The starting design is an antibody Fv of heavy (HC) and light (LC) chains, set against a T9SS type A sorting domain-containing protein from Hymenobacter cellulosilyticus.

Target: MGRFTLHLADAAPRTGLRLSLLDATGRTVYAQALAPTSTQVPVVVGPQPAGLYLLRLEGPNGFLATQRLVLQ

Starting design: VH: EVQLVESGGGLVQPGGSLRLSCVASGFTFSSYAMNWVRQAPGKGLEWLSYIRSSGSTIYYADSVKGRFTISRDNAKNSMYLQMNSLRAEDTAVYYCVRGPADGGVVEIGDGSLSWGQGTLVTVSS VL: DIVMTQSPLSLPVTPGEPASISCRSSQSLQMFGENLLDWYLQKPGQSPQLLIYLASRRASGVPDRFSGSGSGTDFTLKISRVEAEDVGVYYCMQDIKHLTFGQGTRLEIK

Co-folded model of the target and the binder:
Amino acid sequence: MGRFTLHLADAAPRTGLRLSLLDATGRTVYAQALAPTSTQVPVVVGPQPAGLYLLRLEGPNGFLATQRLVLQ
Amino acid sequence: EVQLVESGGGLVQPGGSLRLSCVASGFTFSSYAMNWVRQAPGKGLEWLSYIRSSGSTIYYADSVKGRFTISRDNAKNSMYLQMNSLRAEDTAVYYCVRGPADGGVVEIGDGSLSWGQGTLVTVSS
Amino acid sequence: DIVMTQSPLSLPVTPGEPASISCRSSQSLQMFGENLLDWYLQKPGQSPQLLIYLASRRASGVPDRFSGSGSGTDFTLKISRVEAEDVGVYYCMQDIKHLTFGQGTRLEIK
Repeated sequence: MGRFTLHLADAAPRTGLRLSLLDATGRTVYAQALAPTSTQVPVVVGPQPAGLYLLRLEGPNGFLATQRLVLQ
Repeated sequence: EVQLVESGGGLVQPGGSLRLSCVASGFTFSSYAMNWVRQAPGKGLEWLSYIRSSGSTIYYADSVKGRFTISRDNAKNSMYLQMNSLRAEDTAVYYCVRGPADGGVVEIGDGSLSWGQGTLVTVSS
Repeated sequence: DIVMTQSPLSLPVTPGEPASISCRSSQSLQMFGENLLDWYLQKPGQSPQLLIYLASRRASGVPDRFSGSGSGTDFTLKISRVEAEDVGVYYCMQDIKHLTFGQGTRLEIK
């Protein structure tokens, strides 16, 4: 079911966040605006083919965080 | 904060064996693949082995295949490297290095690897 | 395996002068619409520390005299004005497949 918990650094922005999931070709297969109230953010990306993805978190002032994610 | 601490290094004779340990803290160890990387004195970084978060998928560099065995115990937040048939060229600092997430709790940062401080293995007569 | 080739392997530089390090990969590092090439600096006695990720983005706390460029298989790290604190070994790295590193470029003050 494409579910995980996103753990944010304490210093990460809490507003203006956009989370996206990109497949190997660079296509955005999931996107969500986030306004988290804690460092632990439940995420459901829905059904996706198994494989390697890039999780991308963008925010204000050029904030960018990424993580490679294997979905099964 | 993410911490990786290697141990088990030391002096050993050629043909001998050592078991290295890496203890993880500050993240959900069971959500991540892990790597071993080594660096011979004055030399570059050499990837050695990879183990998936579940332990189900393992890869080795050709230089250590058949001699080294990677394993993990997620209940102990630990990864291991069993090194057999050691040679002088295995002399190096050995690092554990966090790999990609594959479920559970995913840390998100600038994409950097997390490295331990290393443990020295010296193979000498 | 993806082979990473750096040049030069030794780079003596006078402080205040620019420096340039090249990295070439045996396969394209483009994936997810990004170039998955990182640059690390290993200062003497330390573990490697990230300088540049996604080929061109500076890691947090990295001075803007460091810049990365390139795409596909050819990448460059530039230091516009070398300072004494920049001494160490620079590695390009990819993690599309299992980790592989360039041979390292040792930057020294002459």

Numbering is sequential along each chain. The HC CDR3 loop lies between target segments Thr5–His7 and Thr66–Val70, hydrogen bonding backbone to backbone with both. HC Val106 packs against target Phe4 and Gln67, and HC Ile108 sits among target leucines. LC Phe32 contacts target Leu22–Ala24 and Leu52–Leu54, while LC Glu34 and Asp95 form salt bridges with target Arg56 and Arg68, respectively.

All structures and binding outcomes here are computed rather than measured. Each round is compared with the parent sequence, the best design up to that point.

## Round 1

The HC Val106→Lys/LC Ile96→Val variant is predicted to bind far less tightly than the parent sequence. No reliable pose emerges. LC Ile96 only grazes the target, so a charge replacing the well-packed valine is the likelier cause, although the mutations are not separated.

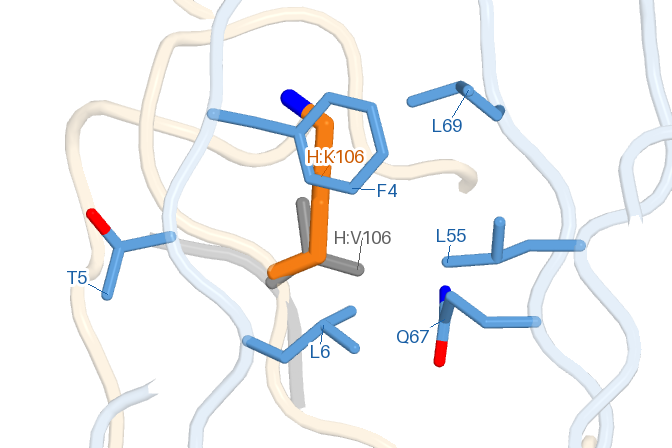
HC Val106→Lys near target Phe4 and Gln67, with the old side chain gray, the new one orange and target residues blue. Dashes in these pictures mark polar contacts in a single prediction; the text counts only contacts that most of the models share.

## Round 2

The predicted binding of LC Phe32→Pro/LC Tyr53→Asp parallels that of the parent sequence, which is retained. Proline gives up phenylalanine's packing and backbone hydrogen bond, resting instead on target Thr25 and Gly26. The framework aspartate makes no steady contact. New interactions, including a salt bridge from LC Asp38 to target Arg68, may compensate.

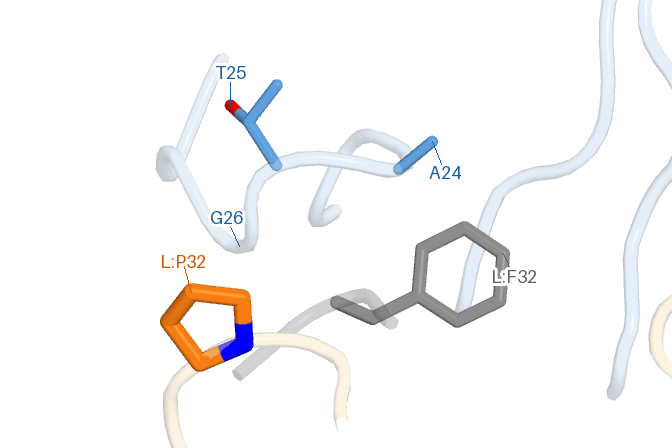
LC Phe32→Pro near target Ala24, Thr25 and Gly26, with the old binder laid onto the new pose.

## Round 3

HC Val105→Phe weakens predicted binding. Valine only brushes target Thr5, His7 and Gln40. The ring packs on Thr5, but HC Glu107 loses its hydrogen bond to target Gln67. Beta-branched valine may better support the extended loop.

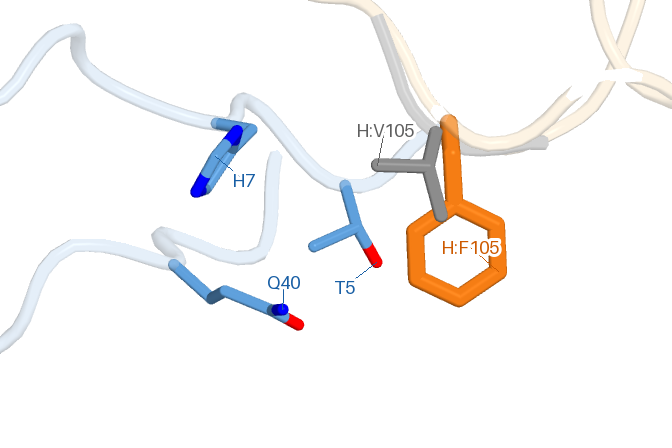
HC Val105→Phe beside target Thr5, His7 and Gln40.

## Round 4

With HC Gly109→Ala/LC Phe32→Trp, the binder is expected to grip the target much worse, and its placement becomes uncertain. Both mutations add bulk at contact points: glycine's backbone bonds to target Thr66, and phenylalanine lies against target Leu52–Leu54. Either could cause crowding.

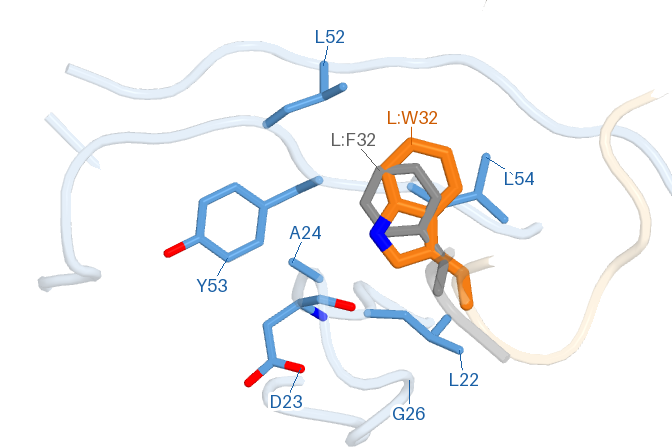
LC Phe32→Trp near target Leu22–Ala24 and Leu52–Leu54.

## Round 5

HC Asp102→Ile/HC Val105→Phe reduces modelled binding. Isoleucine keeps the contact with target Val70 and adds Gln72. Phenylalanine packs on target Thr5 and His7, while HC Glu107 loses its hydrogen bond to His7. The isoleucine thus fails to rescue a mutation already unfavorable alone.

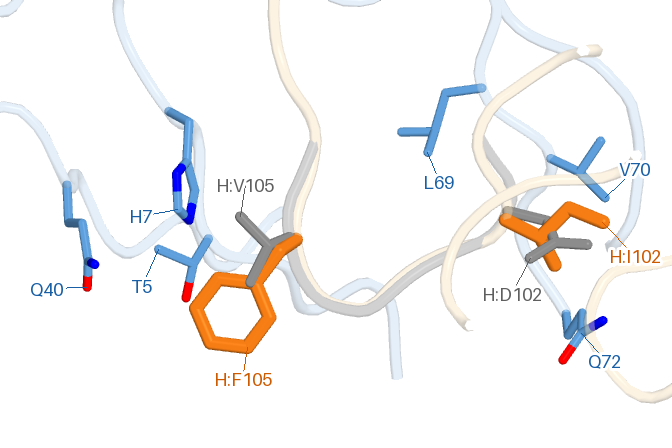
HC Asp102→Ile/HC Val105→Phe near target Thr5, His7, Val70 and Gln72.

## Round 6

Relative to the parent sequence, HC Glu107→Asp strengthens the predicted association and is carried forward. Both acids pack on target His7 and hydrogen bond to His7 and Gln67, so the contacts do not explain the gain. A shorter side chain may simply be easier to hold in place.

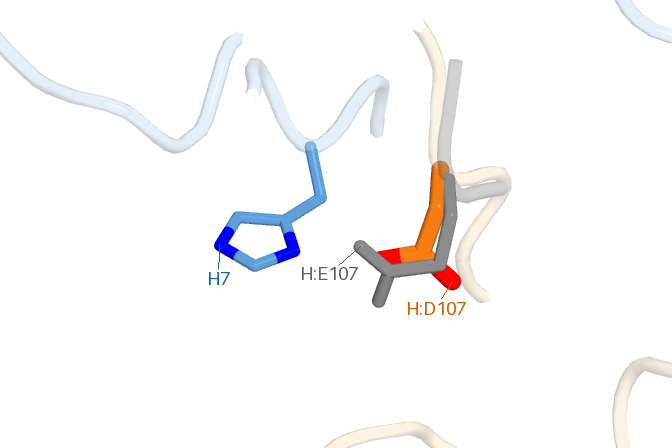
HC Glu107→Asp beside target His7.

## Round 7

The HC Ala101→Phe variant is predicted to bind much less tightly. The ring reaches target Phe4, Gln67 and Leu69, but alanine's backbone bond to Arg68 disappears, leaving that to Val70. HC Pro100, Asp107 and Ile108 also lose contacts, suggesting that the bulk displaces the loop.

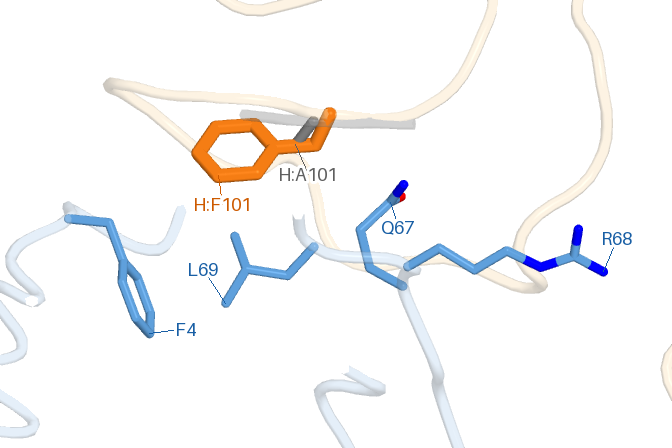
HC Ala101→Phe among target Phe4, Gln67, Arg68 and Leu69.

## Round 8

In predicted binding, HC Ala101→Glu underperforms the parent sequence. The backbone bonds to target Arg68 and Val70 survive, but glutamate adds no salt bridge. HC Arg52 stops packing on target Gln72, and LC Asp95 on Arg68. The position appears to prefer a small side chain.

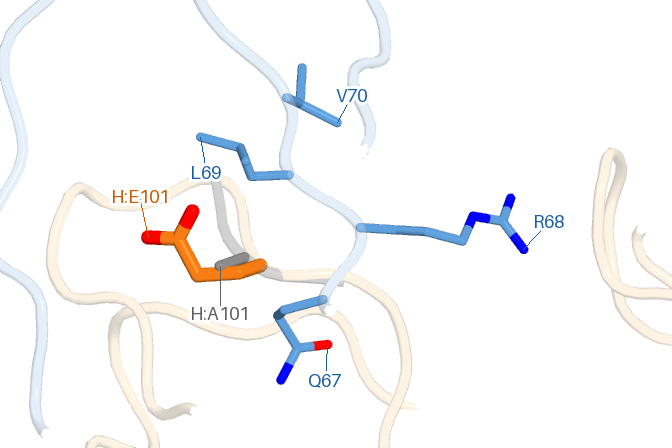
HC Ala101→Glu beside target Gln67–Val70.

## Round 9

HC Gly104→His/LC Phe32→Asn sharply weakens computed binding. Histidine preserves the backbone bond to target Thr5. Asparagine, smaller and polar, trades phenylalanine's broad contact for target Leu22 and Gly26, and HC Ile108 loses target Leu57, Ala65 and Thr66. Packing suffers on both chains, and either mutation could be responsible.

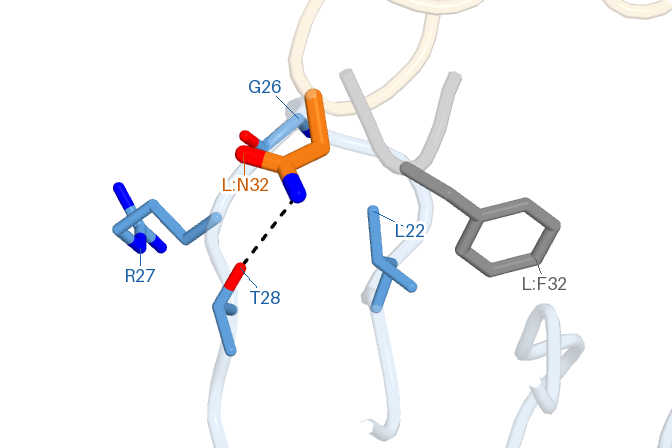
LC Phe32→Asn near target Leu22 and Gly26, with the old binder laid onto the new pose.

## Round 10

With LC Leu36→Asp, the binder is expected to grip better, and this variant becomes the parent sequence. Leucine has no steady contact, whereas aspartate forms a salt bridge with target Arg68, the likely source of the gain. LC Met31 also picks up target Leu52. Meanwhile HC Gly109 regains its backbone bond to target Thr66, and HC Ile108 loses one to target Ala9.

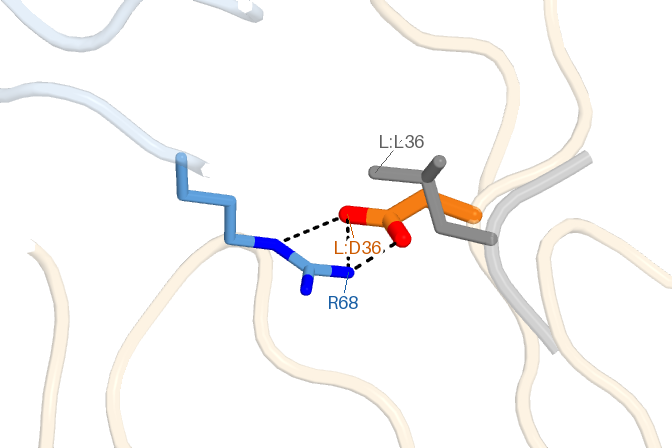
LC Leu36→Asp beside target Arg68.

## Round 11

HC Val106→Asn greatly reduces predicted binding, leaving no dependable pose. Asparagine is similar in size to valine but polar and less suited to a strand. It probably cannot sustain the packing on target Phe4 or the backbone pairing with Thr5 and His7.

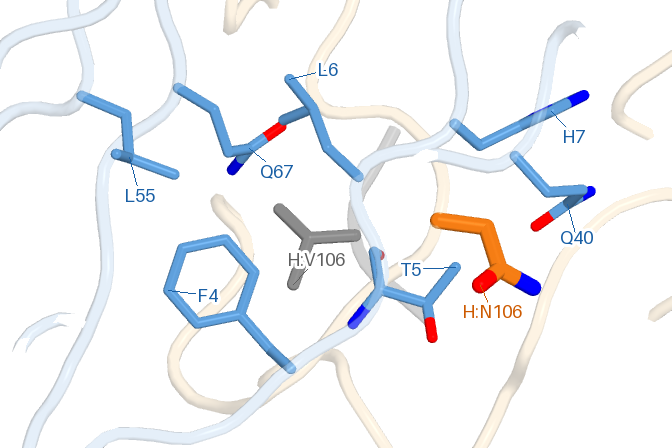
HC Val106→Asn near target Phe4–His7 and Gln67, with the variant laid onto the earlier design's pose.

## Round 12

Relative to the parent sequence, HC Val105→Tyr/LC Gly33→Arg weakens the modelled association. Both original residues barely reach the target. Tyrosine now packs on target Thr5, arginine on Gly26, and HC Val106 on Leu6. These added contacts do not explain the decline, which echoes the earlier result with a ring at HC position 105.

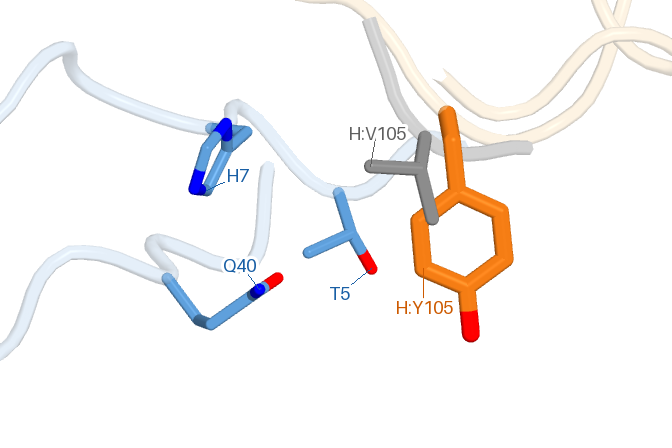
HC Val105→Tyr beside target Thr5, His7 and Gln40.

## Round 13

The HC Gly103→Val variant is predicted to bind far less tightly. Glycine skims target Phe4 and Leu69, valine makes no lasting contact, and LC Met31 loses target Leu52. These small changes hardly account for the drop; the loop may need a backbone shape that glycine adopts more readily.

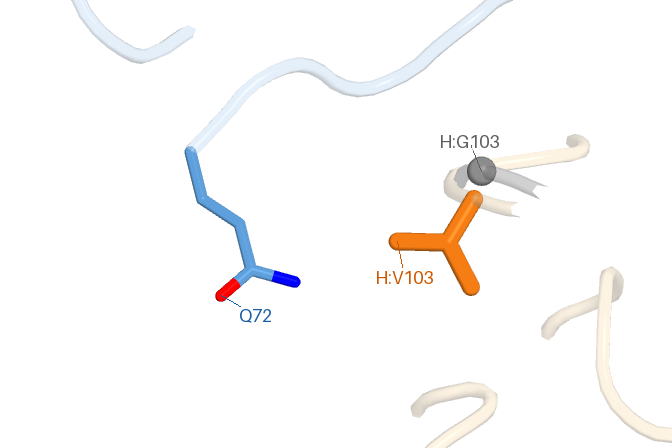
HC Gly103→Val shown with target Gln72.

## Round 14

The computed binding of HC Val106→Phe falls far below that of the parent sequence, and the pose is unresolved. Hydrophobicity alone is apparently insufficient. Together with the lysine and asparagine variants, this suggests that the site by target Phe4 and Gln67 needs a compact, nonpolar residue.

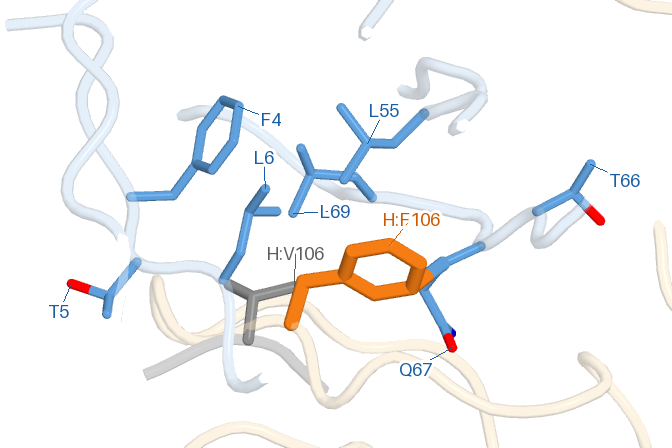
HC Val106→Phe near target Phe4, Leu6, Leu55 and Gln67.

## Round 15

HC Gly109→Ser/HC Gly111→Leu weakens predicted binding. Serine touches target Ala9 but lacks glycine's backbone bond to Thr66. Leucine makes no steady contact where glycine grazes target Thr66 and Arg68. The lost backbone pairing is a plausible cause, though neither mutation is tested alone.

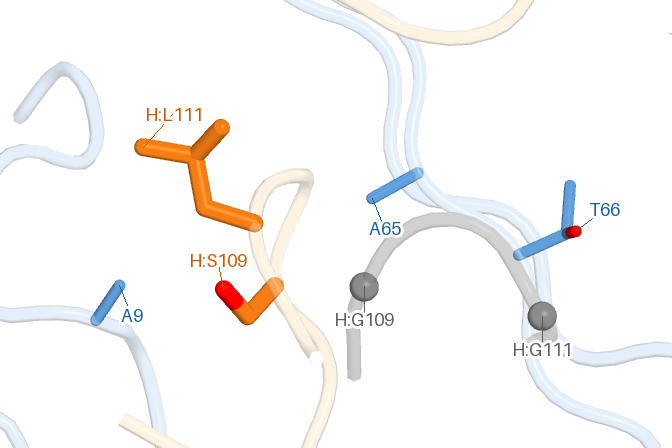
HC Gly109→Ser/HC Gly111→Leu near target Ala9, Ala65 and Thr66.

## Round 16

With HC Ile108→Leu/LC Gly33→Phe, the expected grip is much worse. Leucine keeps most of isoleucine's contacts but loses target Leu55, which HC Val106 now touches. Phenylalanine finds no partner, LC Met31 leaves target Ala24, and LC Asp95 loses its salt bridge to target Arg68. Altered branching or the lost glycine could each disturb the fit.

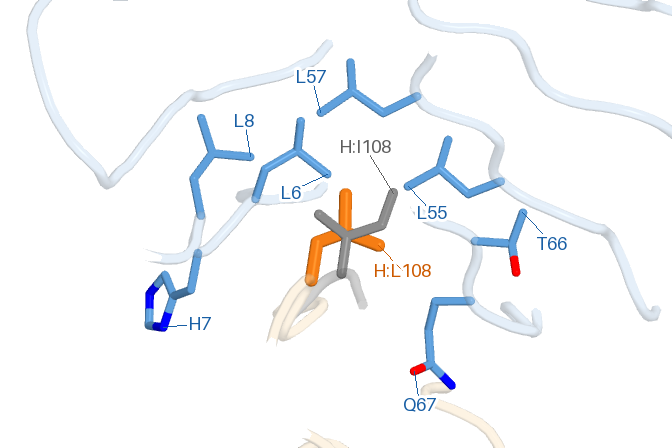
HC Ile108→Leu among target Leu6, Leu8, Leu55 and Leu57.

## Round 17

HC Val105→Pro greatly reduces modelled binding. Proline packs on target His7, but neighboring HC Gly104 loses its backbone bond to target Thr5, and LC Met31 leaves target Leu52. Proline's constrained backbone probably distorts the paired strand.

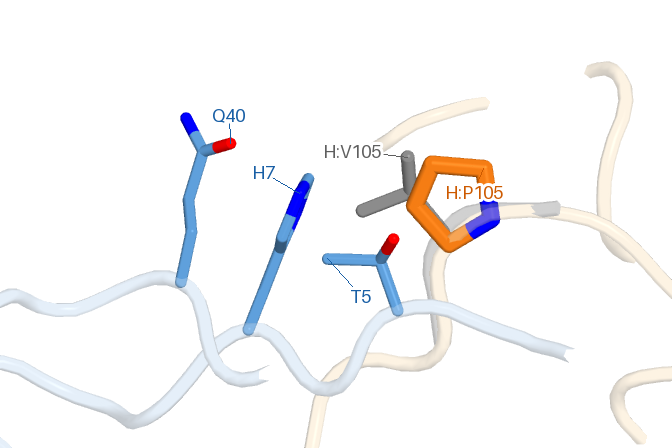
HC Val105→Pro beside target Thr5, His7 and Gln40.

## Round 18

Relative to the parent sequence, HC Ser54→Asp/LC Asp95→Trp strengthens the predicted association, and both mutations are kept. HC position 54 has no steady contact before or after. Tryptophan gives up the salt bridge to target Arg68 but still packs against it. An aromatic ring may suit this arginine while LC Asp36 supplies the countercharge, although the two mutations' contributions cannot be separated.

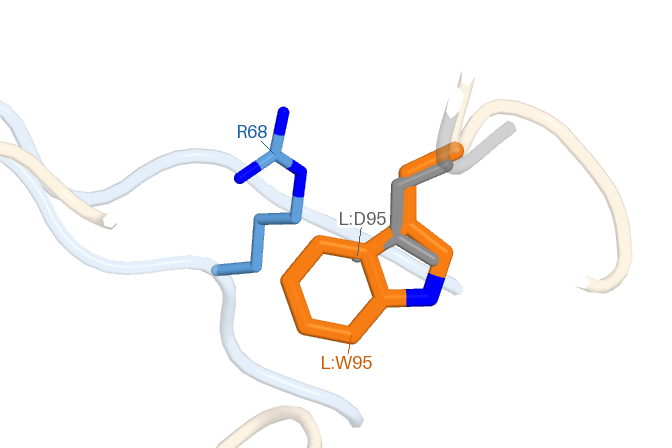
LC Asp95→Trp beside target Arg68.

## Final design and target preferences

The best design carries HC Ser54→Asp/HC Glu107→Asp/LC Leu36→Asp/LC Asp95→Trp. It is predicted to bind far better than the starting design, with a confidently modelled interface.

Final design: VH: EVQLVESGGGLVQPGGSLRLSCVASGFTFSSYAMNWVRQAPGKGLEWLSYIRSDGSTIYYADSVKGRFTISRDNAKNSMYLQMNSLRAEDTAVYYCVRGPADGGVVDIGDGSLSWGQGTLVTVSS VL: DIVMTQSPLSLPVTPGEPASISCRSSQSLQMFGENDLDWYLQKPGQSPQLLIYLASRRASGVPDRFSGSGSGTDFTLKISRVEAEDVGVYYCMQWIKHLTFGQGTRLEIK

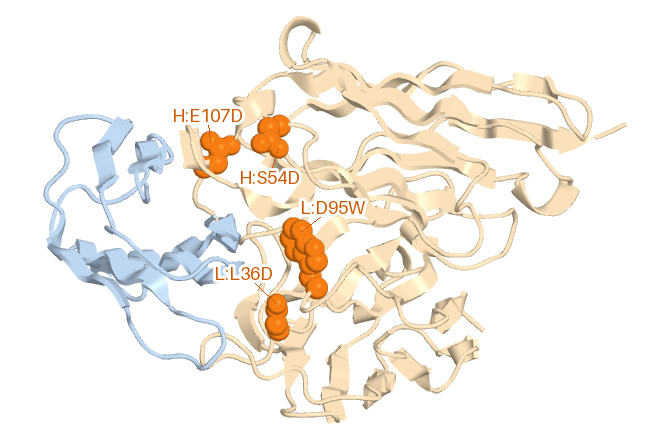
The final complex, with the target pale blue, the binder pale orange and side chains that differ from the start as orange spheres.

The predictions favor an HC CDR3 that pairs its backbone with target Thr5–His7 and Thr66–Val70. This loop does best with small alanine at HC 101, glycine at HC 103, valines at HC 105 and 106, and a short acid at HC 107 facing target His7. Isoleucine at HC 108 fills the leucine-rich patch, and glycines at HC 104 and 109 provide backbone bonds, though these residues are varied only in combination.

On the LC, the favored arrangement meets target Arg68 with an acid at position 36 and, less certainly, an aromatic ring at 95. LC Glu34 pairs with target Arg56. LC Phe32 covers the hydrophobic surface around target Leu52–Leu54, although one proline-containing variant does about as well.

The changes to avoid are larger side chains at HC 101 and 103, rings or proline at HC 105, and polar or bulky residues at HC 106. On this target, added side-chain contact is not predicted to repay the loss of backbone pairing.